# Redesigning a minibinder against the kinase RsbW

The target was the serine-protein kinase RsbW from a Chlamydiota bacterium.

Target sequence: MTSSTRSFPTDLSILPHILSWVRKQVEDTPLDFSDKMRIELALEEAVVNMIQHGTAKKFTLICRHKPNREIEFELSDQGDSFNPLTHPERQNKDLPIEEIEVGGVGLPLMKKCMDALFYRREGEKNILTMVKNI

Starting binder: DEEEFRRNVSEVFDLLEELLEDLLSEEERRAFIRAYLRPVLPSLDPGDPPAGLRRFVRDAVAAAFAGRAARLFQ

Co-folded model of the target and the binder:
């Protein structure tokens, strides 16, 4: 198992740098192009959601690669408690189109992209774990 | 490599079909993907085509969710 860790400010302007880091973690895995893209899409949605709805000034990404088993990303922050997996999905059916928030559909996207999603609150930390089988 | 890029584009089509399956009918998905794919494909970054395809998928999914809402108010 290998592990890489990096912290980032909660700032949408550095999203390309965050995604570049994610891409480097998956680059040497045996995953195909589609699975690597799924990971990047899910991580983008998770990070954007945390930046837009969380209260932390910074967050940490940990990537754990377990060869021949899985690659795992852990997103953590020390903001107020916020579980993105139980956050109510916007019921877009009843909203005027002007009020429909694009980022509010992220959980279905993350679920279709990853093999497992877990949330936990540890002390003062929100921790979202995202797993892709290899 | 041009052959690998074409394969990656095909995989992007398959991925988009899966991601949009619950939002749009088959005919709607086909029309939507054509409307977004045709304008974007020529402008994909030739130096980093995978990054261009990732941006395209993200933007297409976001637009599809917006378009789905419009259809709900027809």
């Amino acid at each position: 198992m290998t592990s890489s860790t990096r912290s980032f400010p909660t700032d949408l302007s550095i999203l390309p740098h965050i995604l570049s880091w994610v891409r480097k973690q998956v680059e040497d895995t045996p995953l195909d192009f589609s699975d690597k893209m799924r990971i990047e899409l899910a991580l983008e949605e998770a990070v954007v959601n945390m930046i837009q709805h969380g209260t932390a000034k910074k967050f940490t990404l940990i990537c754990r690669h377990k060869p021949n088993r899985e690659i795992e990303f852990e997103l953590s922050d020390q903001g107020d408690s916020f579980n993105p997996l139980t956050h109510p999905e916007r019921q877009n059916k009843d909203l005027p189109i002007e009020e429909i928030e694009v980022g509010g559909v992220g959980l279905p996207l993350m679920k279709k992209c990853m093999d497992a999603l877990f949330y936990r609150r540890e002390g003062e930390k929100n921790i979202l774990t995202m797993v892709k089988n290899i | 490599d041009e052959e690998e890029f074409r394969r990656n584009v095909s995989e992007v089509f398959d991925l988009l079909e899966e991601l949009l399956e619950d939002l749009l009918s088959e005919e709607e998905r086909r029309a939507f993907i054509r409307a977004y794919l045709r304008p974007v494909l020529p402008s994909l970054d030739p130096g980093d085509p995978p990054a261009g395809l990732r941006r395209f998928v993200r933007d297409a999914v976001a637009a599809a969710f917006a378009g789905r809402a419009a259809r709900l108010f027809q």

All structures and binding effects described here came from computational prediction, not from laboratory experiments.

## Step 1: Asn8Gly, Arg58Lys, Phe73Tyr

These three binder mutations gave a poorer predicted binder than the start, which remained the running best. Asn8, in helix 1, had rested on target Phe33, and Arg58, in helix 3, had formed a salt bridge with target Glu44. Phe73 had only grazed the target. The variant could not be placed reliably, leaving the cause open.

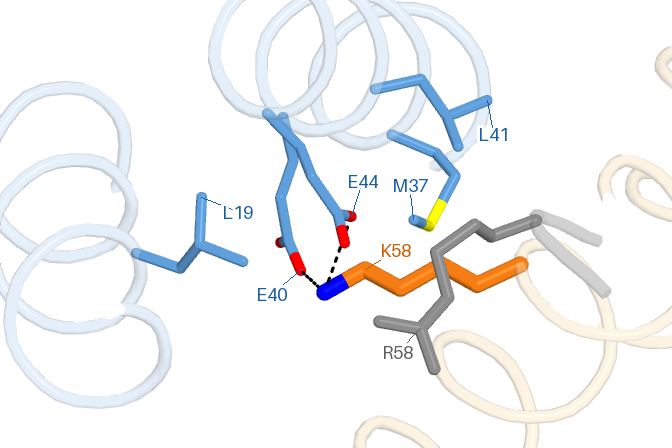
Arg58Lys near target Glu40, Leu41 and Glu44, with the old side chain gray, the new one orange and target residues blue. Only one of the repeated predictions is pictured each time, with dashes for its possible hydrogen bonds; some don't hold up in repeat predictions, and the text doesn't count them.

## Step 2: Asn8Met, Leu19Glu, Pro50Trp

The variant underperformed in silico and had no dependable binding mode. Asn8 and Pro50 had both touched target Phe33, while Leu19 had lain against target Leu109 and Lys112. A charge beside that leucine may have been costly, but it was not tested alone.

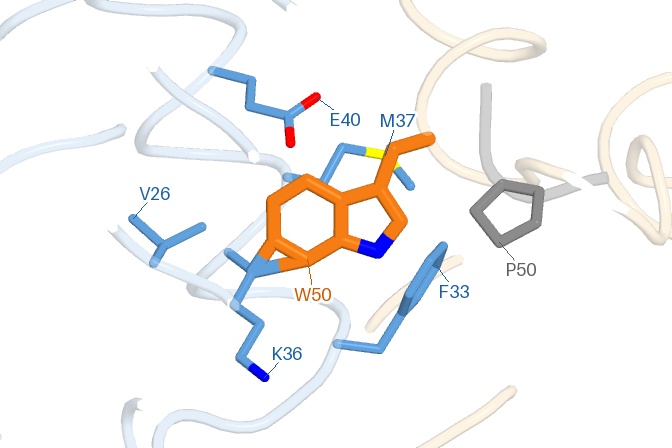
Pro50Trp near target Phe33, Lys36 and Met37.

## Step 3: Arg68Tyr

This single mutation was expected to make a weaker binder. Arg68, in helix 3, had no consistent contact with the target, yet replacing it left the complex uncertain. The contacts did not explain why.

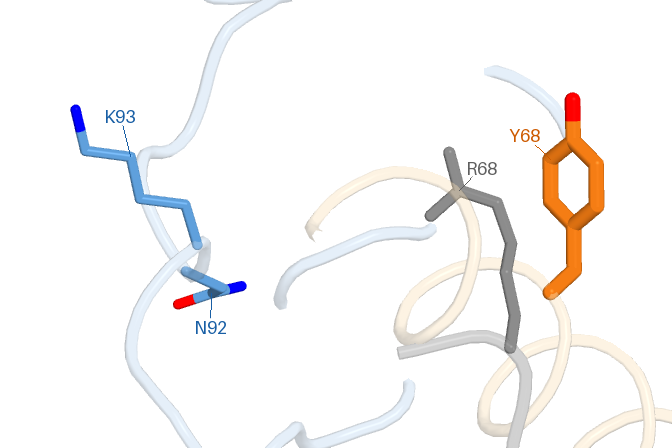
Arg68Tyr with target Asn92 and Lys93.

## Step 4: Asn8Gln, Ala62Tyr, Ala69Arg

Together these produced a better predicted binder, which became the running best. Ala62 had made no lasting contact, whereas Tyr62 reached from helix 3 to target Val102 and Val105 and hydrogen-bonded to target Glu45. A ring with a hydroxyl suits such a mix of greasy and charged neighbors, making it a plausible, though unproven, source of the gain. Gln8 stayed on target Phe33, and Arg69 found no steady partner.

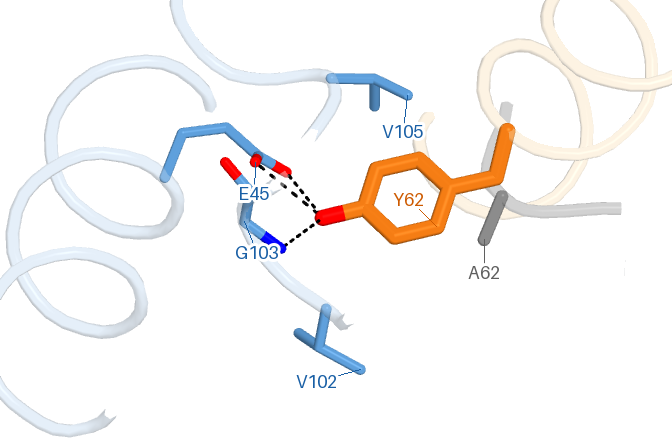
Ala62Tyr with target Glu45, Val102 and Val105.

## Step 5: Leu19Glu, Leu53Thr, Phe65His

The result was a far poorer predicted binder, with no trustworthy placement. The original side chains had covered target Leu109, Phe33 and Val105, respectively. Making all three more polar probably removed too much hydrophobic packing.

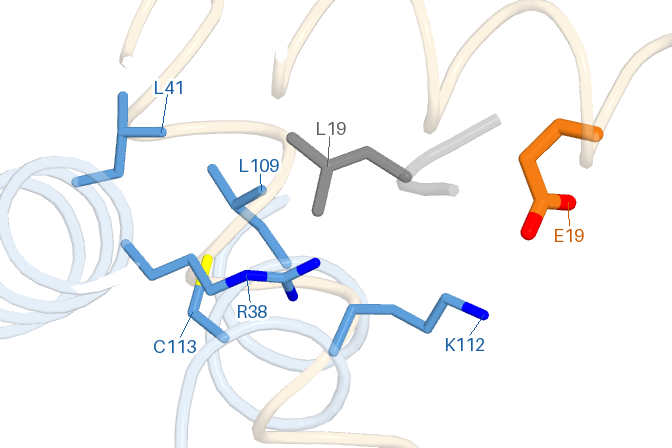
Leu19Glu, overlaid on the earlier design's pose, near target Leu109, Lys112 and Cys113.

## Step 6: Pro50Tyr, Arg58Tyr, Arg69Trp

This combination underperformed the running best in silico. Where Pro50 had touched only target Phe33, Tyr50 also reached Arg23, Lys36, Met37 and Glu40 and made hydrogen bonds. Tyr58 traded the salt bridge with target Glu44 for packing and a hydrogen bond to Glu45, and Trp69 met target Ile97. Binder Glu21 lost its pairing with target Lys112. The lost charge pairs may have outweighed the added surface.

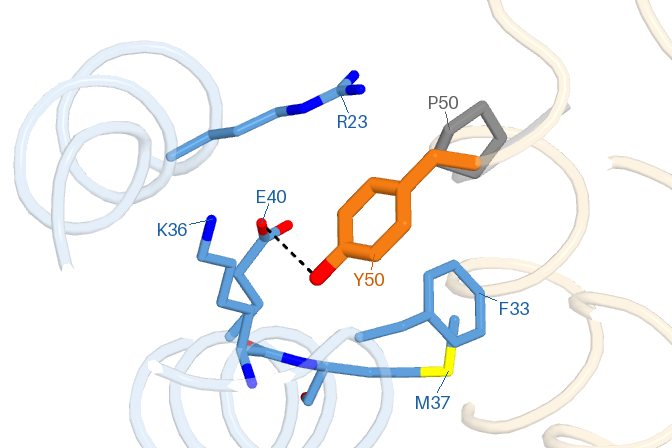
Pro50Tyr with target Arg23, Phe33, Lys36, Met37 and Glu40.

## Step 7: Leu15Asp, Val61Trp, Arg71Phe

A much weaker binder was expected here, and no clear complex emerged. Leu15, in helix 1, had packed against target Met37 and Arg38, and a short, charged aspartate would cover methionine poorly. Val61 had only brushed target Leu109, and Arg71 had no regular contact, but their replacements could also have contributed.

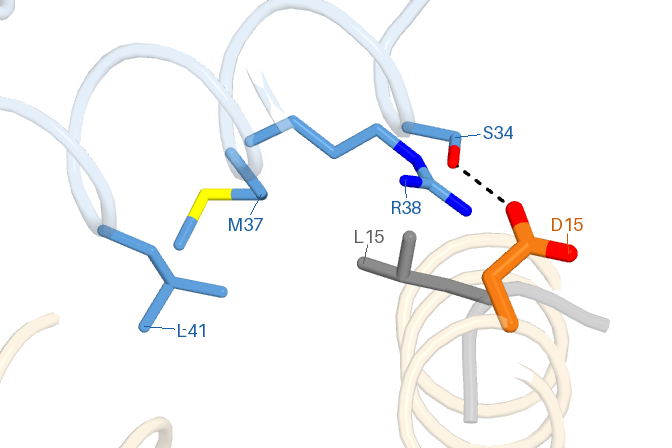
Leu15Asp near target Met37, Arg38 and Leu41.

## Step 8: Pro50Phe

This mutation alone outperformed the running best in silico by a wide margin and was carried forward. The ring, in helix 3, spread from target Phe33 across Arg23, Lys36, Met37 and Glu40, presumably covering both the hydrophobic residues and the carbon stems of the charged ones. The gain came even though binder Arg58 let go of target Glu44 and binder Val57 left target Met37.

Tyr50 had reached the same residues in step 6, so either its hydroxyl or its companion mutations probably held it back.

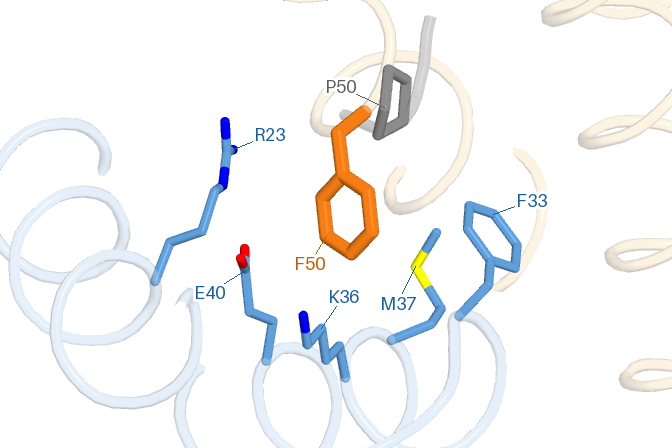
Pro50Phe with target Arg23, Phe33, Lys36, Met37 and Glu40.

## Step 9: Arg54Trp, Tyr62His, Phe73Leu

The trio made a far poorer predicted binder, whose position was unresolved. Arg54, in helix 3, had bridged target Glu40 and Glu44 while lying on Met37 and Leu41, and tryptophan could not supply that charge. Also at stake were Tyr62's contacts with target Glu45 and Val105, and Phe73's with target Ile97.

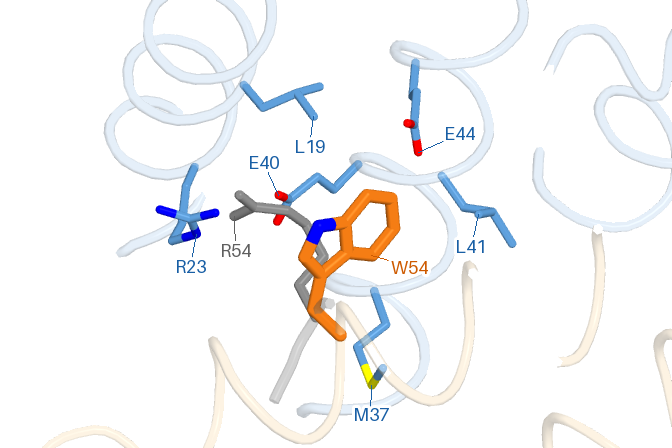
Arg54Trp near target Met37, Glu40, Leu41 and Glu44.

## Step 10: Leu19Phe, Arg58Gln, Ala66Asn

This variant was expected to be a much weaker binder. Phe19 extended beyond target Leu109 to Leu41, Lys112 and Cys113. Gln58 hydrogen-bonded to target Glu44 but gave up arginine's salt bridge with Glu45, and position 66 stayed peripheral. Crowding at 19 or the missing charge at 58 might have been responsible. Again, touching more of the target was not enough.

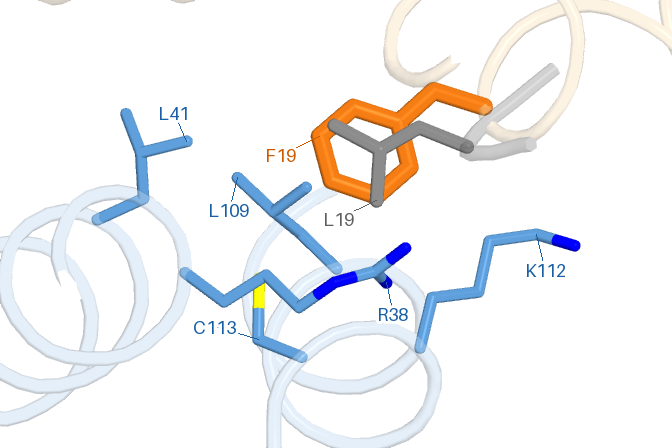
Leu19Phe with target Leu41, Leu109, Lys112 and Cys113.

## Step 11: Leu23Tyr, Ala51Glu, Phe65Ala

These mutations outperformed the running best in silico and were kept. Unlike the alanine before it, Glu51 in helix 3 formed a salt bridge with target Arg23, though it sat near target Glu40 and binder Asp48 lost its own bridge to Arg23. Tyr23, in a loop, newly skimmed target Gly104, Val105 and Pro108, while Ala65 retained little of phenylalanine's contact with Val105. No single mutation could be credited, but the ring at 65 was dispensable in this combination.

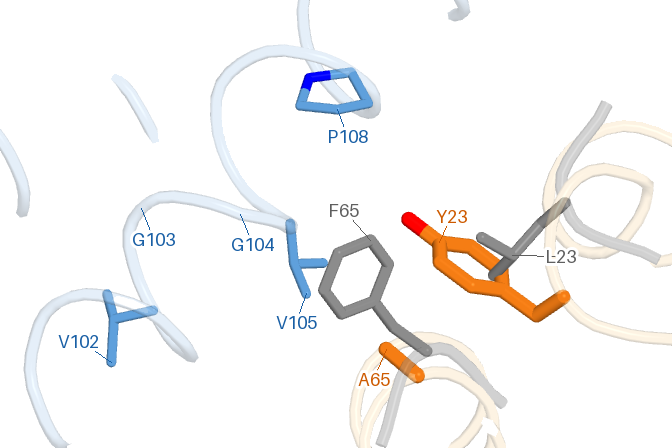
Phe65Ala and Leu23Tyr near target Gly104, Val105 and Pro108.

## Step 12: Gln8Gly, Leu19Met, Glu51Asn

The outcome was a poorer predicted binder. Gly8 lost most of the contact with target Phe33, and Asn51 could not form a salt bridge with target Arg23, although binder Asp48 resumed that role. Met19 kept leucine's partners and added target Cys113. The losses at 8 and 51 offered a possible explanation.

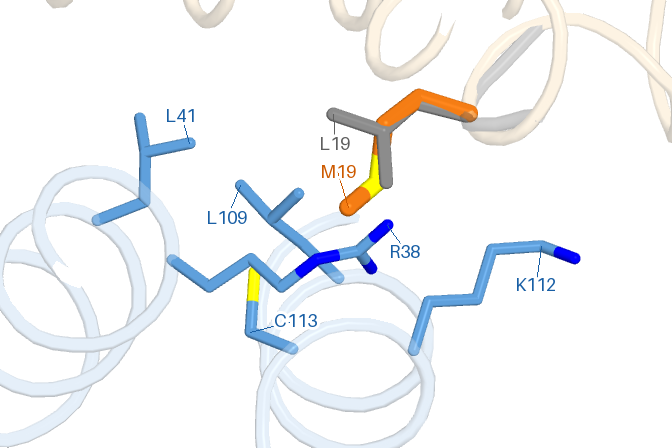
Leu19Met with target Leu109, Lys112 and Cys113.

## Step 13: Glu11Trp, Leu15Lys, Asp22Lys

In silico this set underperformed badly, yielding no credible complex. Glu11 had hydrogen-bonded to the target backbone at Phe33 and Ser34. Lysine at 15 put a charge where leucine had covered target Met37 and Arg38, and lysine at 22 would have been near target Lys112. Lost packing and repulsion were both plausible causes.

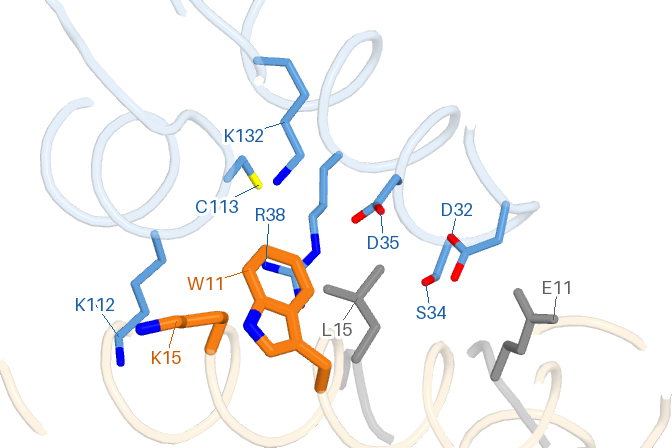
Leu15Lys and Glu11Trp, overlaid on the earlier design's pose, near target Asp32, Ser34 and Arg38.

## Step 14: Glu11Leu, Glu17Met, Phe73Ala

This design was expected to be a stronger binder and took over as the running best. Leu11, in helix 1, removed a negative charge near target Asp32, but also the backbone hydrogen bonds, and only grazed target Phe33 and Ser34. Positions 17 and 73 had no steady contact before or after. Binder Ala65 settled onto target Val105. The contacts gave no clear reason for the gain.

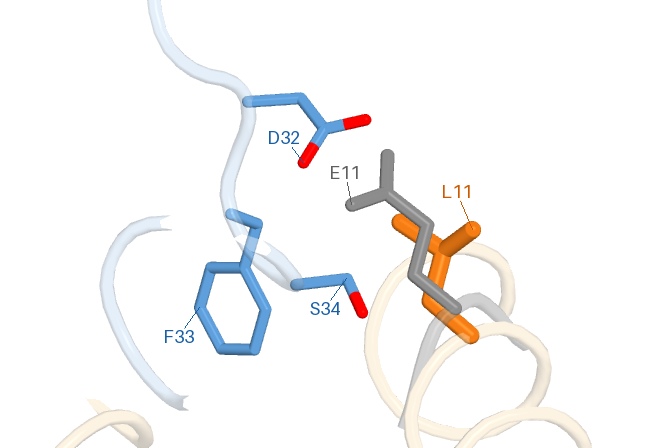
Glu11Leu with target Asp32, Phe33 and Ser34.

## Step 15: Leu11Asp

Predicted binding was essentially unchanged, so Leu11 stayed. Aspartate made the same glancing contact with target Phe33 and Ser34. Since an acid was tolerated here, removing the charge at 11 was a doubtful explanation for the previous gain.

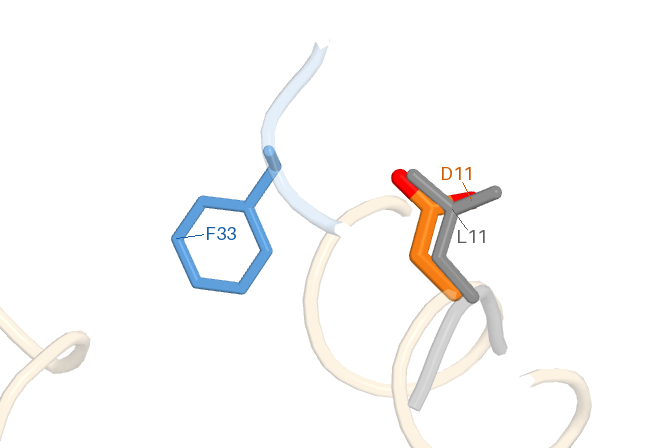
Leu11Asp with target Phe33.

## Step 16: Gln8Met, Leu19Tyr, Arg58Asn

The variant was a far poorer predicted binder and could not be positioned with confidence. Gln8 had lain on target Phe33, Leu19 on Leu109 and Lys112, and Arg58 had paired with target Glu44 and Glu45. As in step 10, a ring at 19 arrived with a neutral residue at 58, so their effects could not be separated.

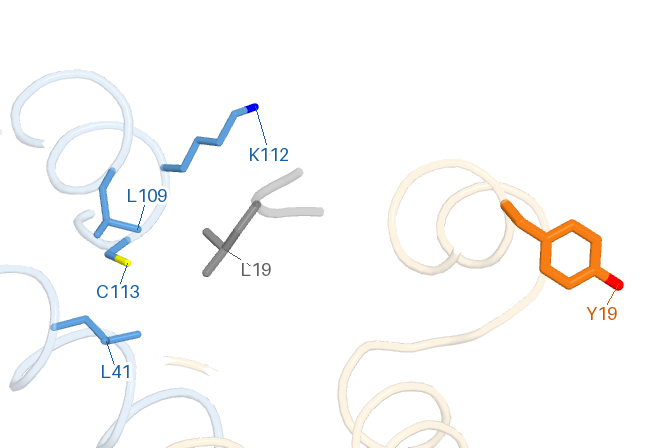
Leu19Tyr, overlaid on the earlier design's pose, near target Leu109, Lys112 and Cys113.

## The final design

The best design came from step 14 and was a far better predicted binder than the start, with a confidently modelled interface. It carried Asn8Gln, Glu11Leu, Glu17Met, Leu23Tyr, Pro50Phe, Ala51Glu, Ala62Tyr, Phe65Ala, Ala69Arg and Phe73Ala.

Final sequence: DEEEFRRQVSLVFDLLMELLEDYLSEEERRAFIRAYLRPVLPSLDPGDPFEGLRRFVRDAVYAAAAGRRARLAQ

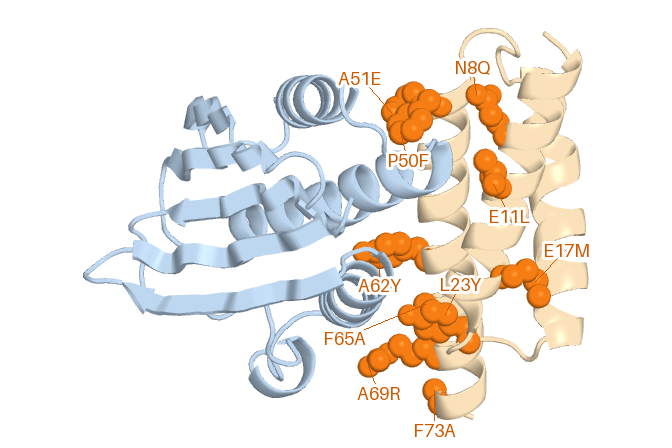
The final complex, with the target pale blue, the binder pale orange and side chains that differ from the start as orange spheres.

## What this target wants

The predictions favored hydrophobic cover over target Phe33, Met37 and Leu41, supplied by binder Val12, Leu15, Leu53, Val57 and Phe50, the only mutation shown to help on its own. They also favored Leu19 against target Leu109 and Tyr62 between target Glu45 and Val105.

Around that core, the preferred designs matched charges: binder Arg54 and Arg58 faced target Glu40, Glu44 and Glu45, while binder Glu18, Glu21 and Glu51 paired with target Arg38, Lys112 and Arg23, respectively. Position 11 accepted either leucine or aspartate.

The predictions argued against charges at binder position 15 and against replacing Leu19, Arg54 or Arg58, although those changes were only tried alongside others. Tyrosine at 68 was unfavorable by itself. Added contacts were a poor guide, particularly when they came at the expense of a salt bridge.